The target is a Mov34/MPN/PAD-1 family protein from Gammaproteobacteria. Its site centred on one helix, together with neighbouring loops and strands.

Target sequence: MQELVLVAEDGTKVLIEAGALSPTLKYRQFETSSKEAGGILIGEYRGDDLRILSVTEPGELDQRSRCRFSRRSPHHQEAANKAWLSSDSIQTHIGDWHTHPQDYPLPSFLDYREWRKKLPQRPMLLVILGRKANWYGMWNGEVFINVTEYEY

Starting minibinder, 93 residues: MKKERPLTPDEKVKILTEFQKSEQKAFKKYKKTGNEKELLKELEKAKEELIKKYAKGGEFSEEEVRKLFGKIEKLYEKYKKRGGYPPPSVNDL

Co-folded model of the target and the binder:
């Protein structure tokens, strides 16, 4: 995948590095039997801006169905901790991703409720992968704000 | 002569991940009470309990585990100055 720049309503910029989201593409729900997939985003803050470097993929202990993904496998936490330790605290858990079985996905009420409950009090990028397009949003640490793709 | 080896990256991750379980519990209580003094006391207790666990269990050197926590604390202070926090729990409970 090519790099992507997003701009949030508050002026925050997000750089998604080329290839950072590539591991997620194989999990898109093209079939009626496809299960939801998800993981975390790992990256770094650059001042007020975000740089997305990599993702984790579903593990064996994650709970997956067509309409549900619940992150339970230990490798998600281990990947975040490894990045944090190896980068001297620069790289960290910086967002979440999951899939929806729609062409042009939107977050559900359940997605917003779970995010409000679980997300840390700092900026996080949120990604939902659909069959034809992705939805991007941001948690600023307190509320959800819109992001748009930057136009060259 | 006895020689203590450095912790491997995977061993450091294991210890940090175990500490974070206690950290998550302390922050959950802190969210309800707002008591920062109690939060810091619980985090120090969790650190010391892990150091004692590994020293008595013989799994890792006490000196190397204390060195890891020293690094974590220094990184937390550096991260705090930039408006960040230690890595949170990322899994659903």
């Amino acid at each position: 995948m090519q790099e992507l720049v997003l701009v949030a309503e508050d002026g925050t910029k997000v750089l998604i590095e080329a290839g950072a989201l590539s591991p997620t593409l194989k999990y898109r729900q093209f079939e009626t039997s496809s299960k939801e997939a998800g993981g975390i985003l790992i990256g770094e803050y650059r001042g007020d801006d975000l740089r997305i470097l990599s993702v984790t993929e579903p593990g064996e202990l994650d709970q997956r169905s067509r309409c549900r993904f619940s992150r339970r496998s230990p490798h998600h936490q281990e990947a975040a901790n490894k990045a944090w330790l190896s980068s001297d605290s620069i790289q960290t858990h910086i967002g979440d991703w999951h899939t929806h079985p729609q062409d042009y996905p939107l977050p559900s009420f359940l997605d917003y409720r779970e995010w409000r409950k679980k997300l840390p009090q700092r900026p996080m990028l949120l990604v939902i992968l659909g069959r034809k397009a992705n939805w991007y949003g941001m948690w600023n640490g307190e509320v959800f704000i819109n992001v748009t793709e930057y136009e060259y | 002569m006895k020689k203590e080896r450095p912790l491997t990256p995977d061993e450091k991750v294991k210890i940090l991940t175990e500490f974070q379980k206690s950290e998550q519990k302390a922050f959950k209580k802190y969210k309800k009470t707002g008591n920062e003094k109690e939060l810091l006391k619980e985090l120090e207790k969790a650190k010391e309990e892990l150091i004692k666990k590994y020293a008595k269990g013989g799994e890792f050197s006490e000196e190397e585990v204390r060195k890891l926590f020293g690094k974590i604390e220094k990184l937390y202070e550096k991260y705090k100055k930039r408006g960040g926090y230690p890595p949170p729990s990322v899994n659903d409970l």

All structures and binding outcomes here were computed, not measured.

In the starting model, the binder's first and third helices lay against the target helix carrying Gln77, Asn81 and Trp84, while its proline-rich tail ran past Trp84 to the target loop around Arg71. Each variant was made from the parent sequence, meaning the best design up to that point.

## Variant 1: Arg82 and Pro87

Mutating binder Arg82 to Lys and Pro87 to Ile was predicted to be strongly unfavorable for binding. Arg82, on the third helix, had only grazed target Ser89 and Ile90, whereas Pro87 in the tail had rested against target Trp84. The variant could not be placed reliably. Losing the proline's fit against the indole is a plausible cause, though neither mutation was tested alone.

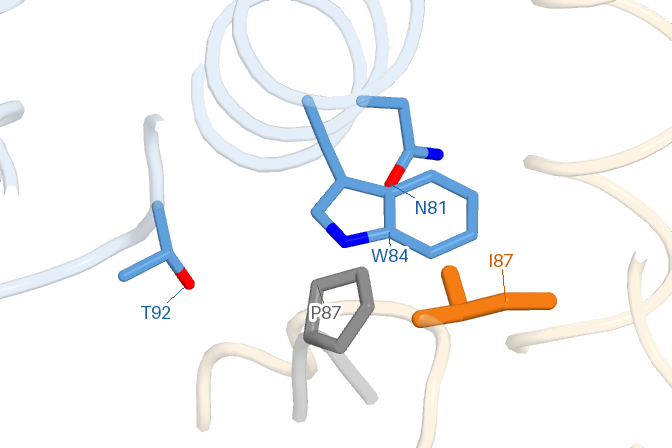
Binder Pro87 to Ile, with the old side chain gray, the new one orange, and target Asn81, Trp84 and Thr92 blue. In every panel, a dashed line is a polar contact in that particular model; a bond that most other predictions lack is treated as absent in the text.

## Variant 2: Glu73 and Pro87

In predicted binding, the variant taking binder Glu73 to Leu and Pro87 to Ile was severely impaired. Glu73, on the third helix, had made no consistent target contact. Again no dependable complex emerged, casting suspicion on the shared isoleucine, which lacks proline's backbone-restraining ring.

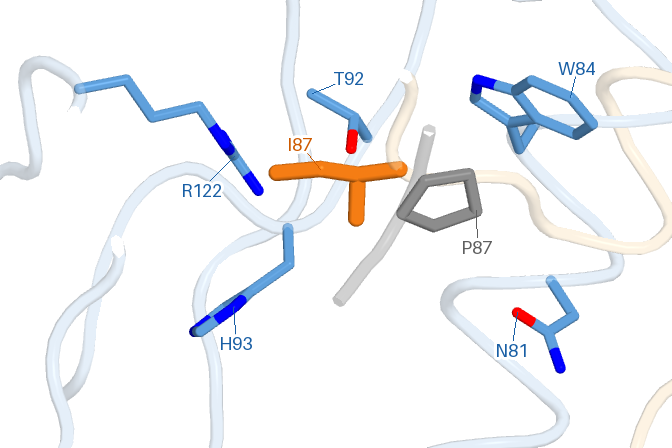
Binder Pro87 to Ile, overlaid on the parent pose near target Trp84, His93 and Arg122.

## Variant 3: Thr17

As a result of mutating binder Thr17 to Lys, much of the predicted affinity was lost. This first-helix threonine had hydrogen-bonded to target Asn81, and the variant had no convincing binding mode. A long, charged lysine probably could not reproduce such a short-range contact.

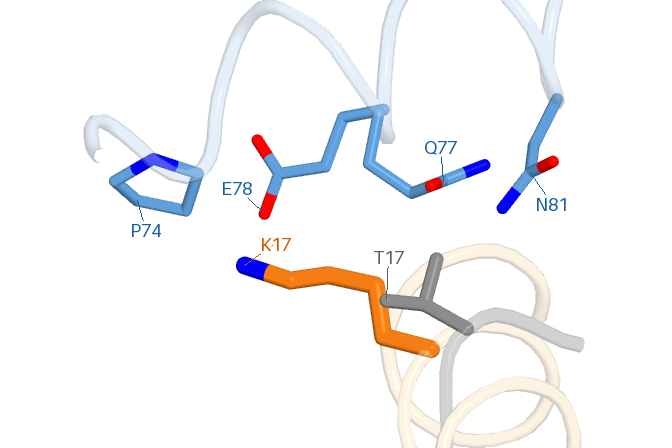
Binder Thr17 to Lys, overlaid on the parent pose near target Gln77, Glu78 and Asn81.

## Variant 4: Leu16 and Pro86

With binder Leu16 mutated to Ser and Pro86 to Met, computed affinity came out far behind the parent sequence. Leu16 had nestled against target Asn81, Trp84 and Leu85 from the first helix, and Pro86 against Trp84 from the tail. The variant's placement was uncertain, perhaps through lost hydrophobic surface, a looser tail, or both.

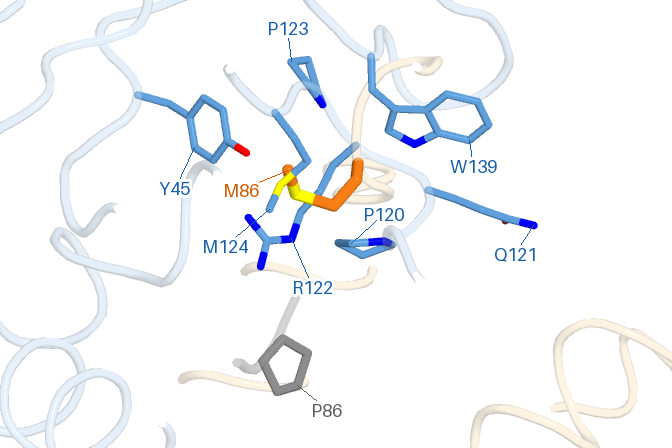
Binder Pro86 to Met, overlaid on the parent pose near target Tyr45, Arg122 and Trp139.

## Variant 5: Asp92

There was reason to expect much weaker binding from mutating binder Asp92 to Gly. This tail aspartate had formed a salt bridge with target Lys118 and hydrogen bonds to target Ser70 and the Arg71 backbone. Glycine removes the carboxylate and frees the chain, either of which might explain why no trustworthy pose remained.

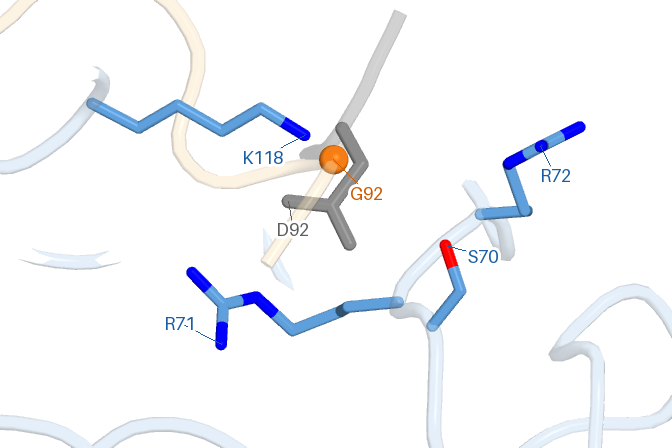
Binder Asp92 to Gly beside target Ser70, Arg71, Arg72 and Lys118.

## Variant 6: Ile72 and Asn91

The modelled effect of mutating binder Ile72 to Ser and Asn91 to Ser was highly unfavorable. Ile72 had contacted target Trp84 from the third helix, while Asn91 in the tail had hydrogen-bonded to the target backbone at Arg72 and Ser73. Serine may be too small for either job, but the complex was poorly defined and the effects could not be separated.

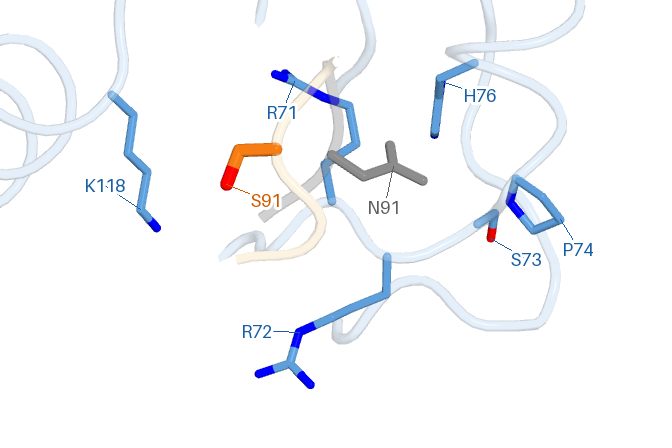
Binder Asn91 to Ser beside target Arg71, Arg72 and Ser73.

## Variant 7: Lys78 and Val90

The variant taking binder Lys78 to Glu and Val90 to Pro was badly impaired in predicted binding. Val90 had sat among target Ile40, His76, Gln77 and His93, its backbone bonded to Arg71 and Gln77. Lys78, on the third helix, had brushed target Asp88 and Ser89. With no reliable pose to inspect, a distorted tail and repulsion from Asp88 both remained possible.

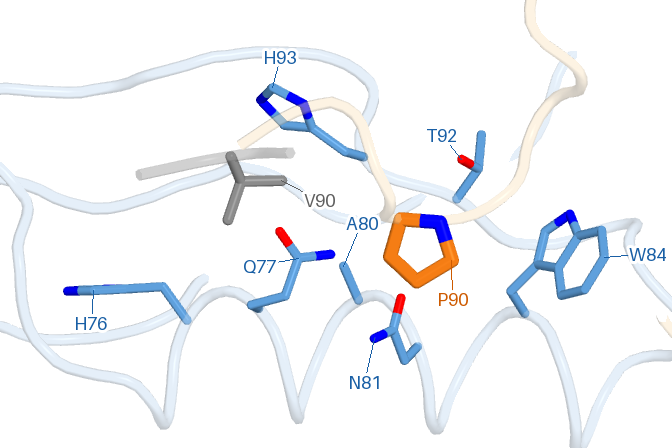
Binder Val90 to Pro, overlaid on the parent pose near target His76, Gln77 and His93.

## Variant 8: Asp92

Mutating binder Asp92 to Gln resulted in a loss of predicted affinity. The neutral glutamine gave up the bonds to target Ser70, Arg71 and Lys118 and merely skimmed Gln77 and His93. The pose shifted, bringing binder Val90 onto target Trp84 and taking binder Leu75 off it. Together with the glycine result, this suggested that the carboxylate helped hold the starting arrangement.

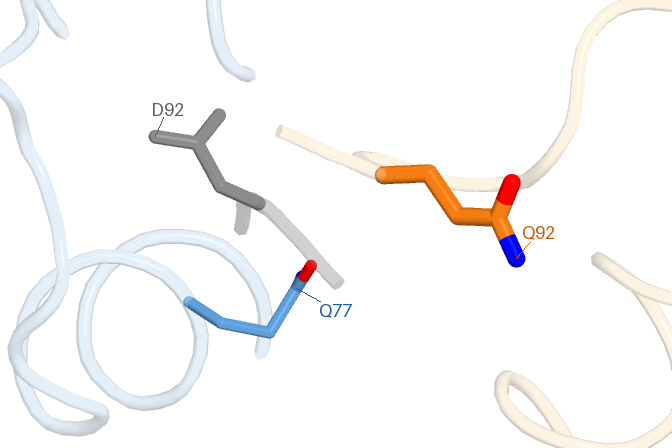
Binder Asp92 to Gln near target Gln77, with the old binder overlaid on the new pose.

## Variant 9: Gln20 and Tyr79

With binder Gln20 mutated to Ser and Tyr79 to Thr, predicted affinity came out far ahead of the parent sequence. On the first helix, Ser20 kept the hydrogen bond to target Asn81 and now simply lay against Gln77. On the third, where tyrosine had only leaned on target Ser89, Thr79 hydrogen-bonded to its side chain and backbone. Smaller hydroxyl residues may have let the helices seat better, though neither can take sole credit. Both were carried forward.

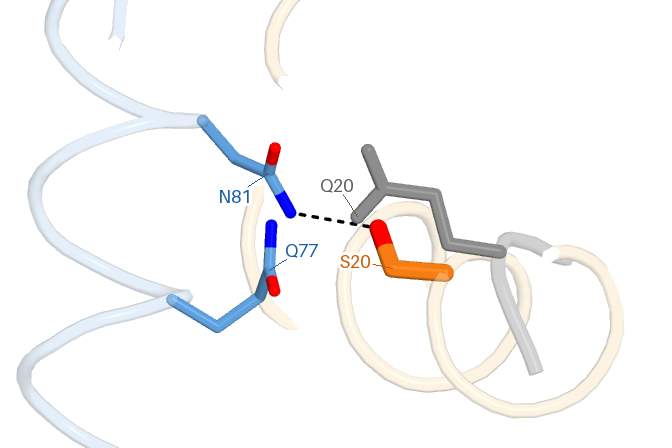
Binder Gln20 to Ser beside target Gln77 and Asn81.

## Variant 10: Asn91

Mutating binder Asn91 to Thr was expected to make binding neither appreciably stronger nor weaker. Threonine still touched target Arg72 but lost the Arg71 contact and the hydrogen bonds to that loop's backbone, so these apparently contributed little. The mutation was not kept.

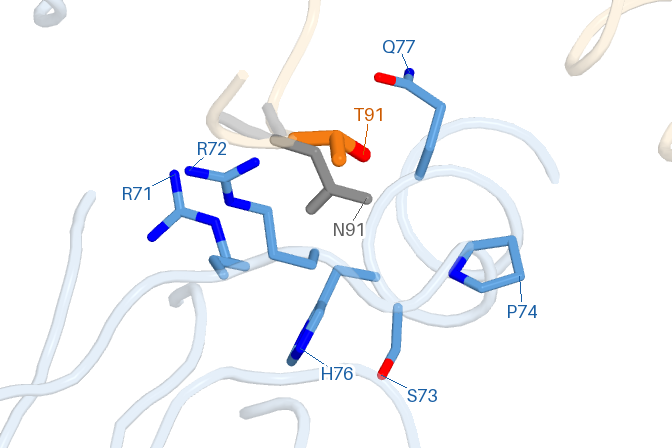
Binder Asn91 to Thr beside target Arg71, Arg72 and Ser73.

## Variant 11: Lys78

The computed effect of mutating binder Lys78 to Arg was roughly neutral. In the current parent sequence Lys78 formed a salt bridge with target Asp88, and arginine preserved it. Either positive side chain seemed adequate, and lysine stayed.

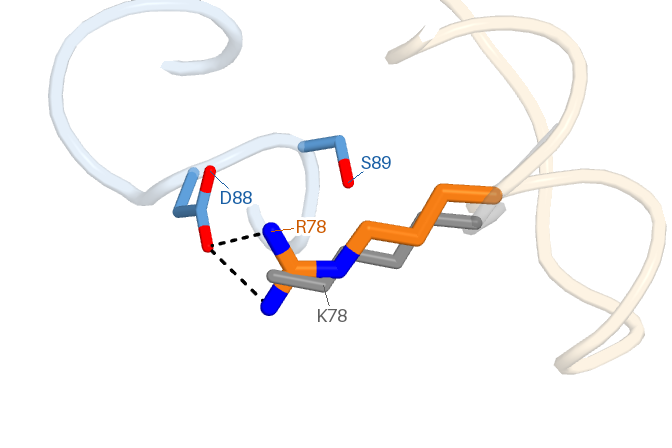
Binder Lys78 to Arg beside target Asp88 and Ser89.

## Variant 12: Lys78 and Pro87

For the variant taking binder Lys78 to Tyr and Pro87 to Tyr, modelled binding was greatly impaired. It removed both the charge facing target Asp88 and the proline against target Trp84, and no credible pose was found. This fitted a preference for proline at 87 without isolating it.

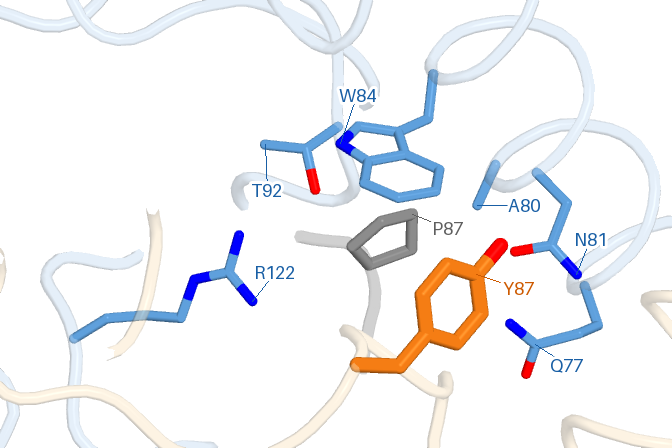
Binder Pro87 to Tyr, overlaid on the parent pose near target Ala80, Asn81 and Trp84.

## Variant 13: Lys12 and Ser20

On mutating binder Lys12 to Arg and Ser20 to Ala, predicted affinity fell sharply. Lys12, on the first helix, had scarcely reached target Leu85, while Ser20 had hydrogen-bonded to target Asn81. The missing hydroxyl is the likelier cause, but the paired mutations and an uncertain pose left that open.

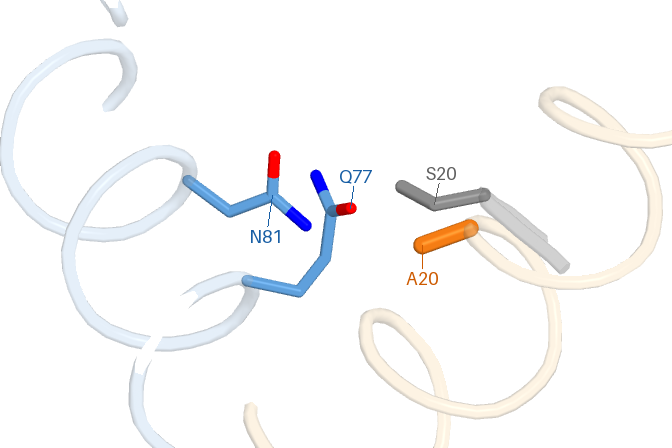
Binder Ser20 to Ala, overlaid on the parent pose near target Gln77 and Asn81.

## Variant 14: Glu77

With binder Glu77 mutated to Val, computed affinity trailed the parent sequence by a wide margin. This third-helix residue had no persistent target contact and the variant could not be positioned with confidence, so contacts do not explain the result. Valine's low helix propensity may have played a part.

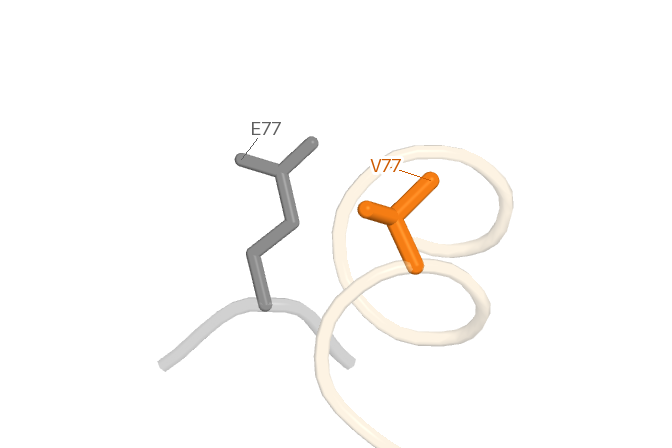
Binder Glu77 to Val, overlaid on the parent pose, with no target residue near enough to draw.

## Variant 15: Leu75 and Val90

Mutating binder Leu75 to Ser and Val90 to Ile gave reason to expect far weaker binding. Ile90 kept valine's packing partners but lost the backbone hydrogen bond to target Arg71. Ser75 still touched target Trp84 but no longer Asp88 or Ser89, which also lost bonds to binder Lys78 and Thr79. The third helix appeared to have loosened, though either mutation could have contributed.

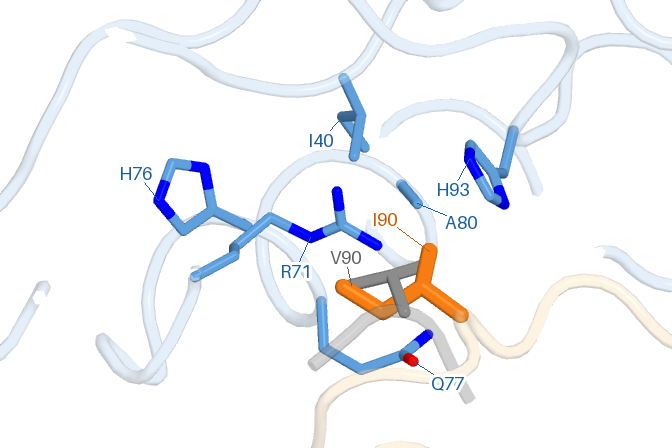
Binder Val90 to Ile among target Ile40, His76, Gln77 and His93.

## Variant 16: Gly84

Mutating binder Gly84 to Leu was predicted to be strongly favorable for binding. Glycine, at the base of the tail, had made no lasting contact, whereas leucine reached target Tyr45, whose ring suits a nonpolar partner.

The pose also shifted. Binder Gln24 and the backbone of binder Ser89 gained hydrogen bonds to target Gln77 and Asn81, respectively. Binder Lys71 replaced Lys78 in the salt bridge to target Asp88, and binder Thr79 lost its bond to target Ser89. The gain may reflect this rearrangement as well as the new packing. Leu84 was carried forward.

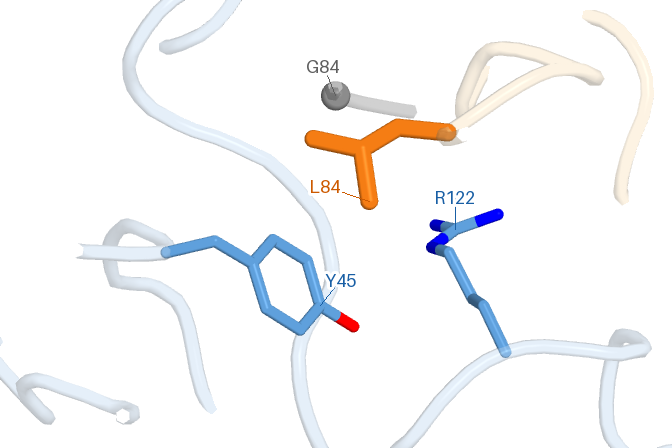
Binder Gly84 to Leu beside target Tyr45 and Arg122.

## Variant 17: Pro87

In predicted binding, the variant taking binder Pro87 to Gly was impaired. Glycine gained a backbone hydrogen bond to target Arg122 but gave up the packing against Trp84. Further along the tail, binder Ser89 and Leu93 lost their backbone bonds to the target. Proline therefore seemed both to cover the indole and to steer the tail, and it was retained.

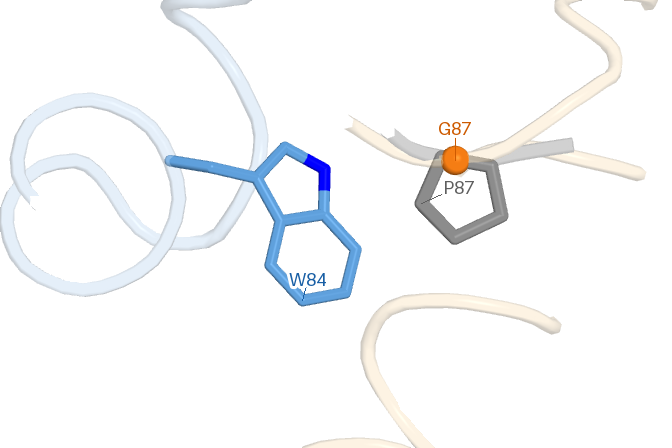
Binder Pro87 to Gly beside target Trp84.

## The resulting design

The best design was variant 16, combining binder Gln20 to Ser, Tyr79 to Thr and Gly84 to Leu. Its interface was confidently modelled, and its predicted binding far exceeded that of the start.

Final sequence: MKKERPLTPDEKVKILTEFSKSEQKAFKKYKKTGNEKELLKELEKAKEELIKKYAKGGEFSEEEVRKLFGKIEKLYEKTKKRGLYPPPSVNDL

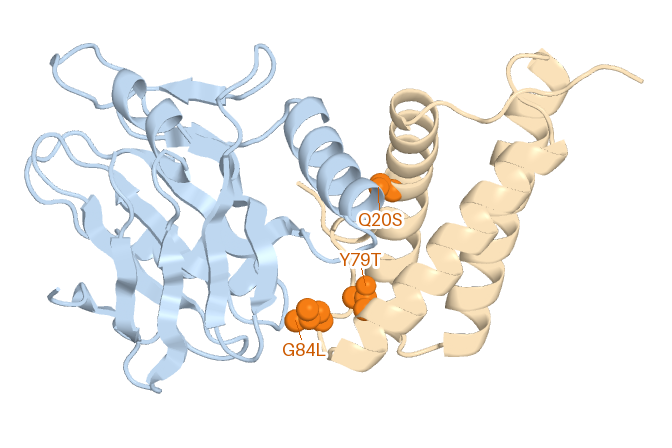
The whole final complex, with the target pale blue, the binder pale orange, and side chains that differ from the start as orange spheres.

## What this target wants

The predictions favored nonpolar cover for target Trp84, supplied by binder Leu16, Ile72, Leu75, Tyr76, Pro87 and Pro88, plus a leucine at binder position 84 against target Tyr45. Target Asn81 was best served by short hydroxyl side chains at binder positions 17 and 20. Target Gln77 took a polar partner in binder Gln24, and target Asp88 a positive one, finally binder Lys71.

They also favored an aliphatic tail residue against target Ile40 and His93, with its backbone bonded to target Arg71 and Gln77. Binder Val90 filled that role at the start and Leu93 at the end, so the lessons about binder Val90 and Asp92 may apply only to the earlier pose.

The predictions argued against replacing binder Pro87, putting lysine at position 17, or putting valine at position 77 in the third helix. Serine in place of the binder's nonpolar residues around target Trp84 also looked best avoided, although that evidence came only from paired mutations.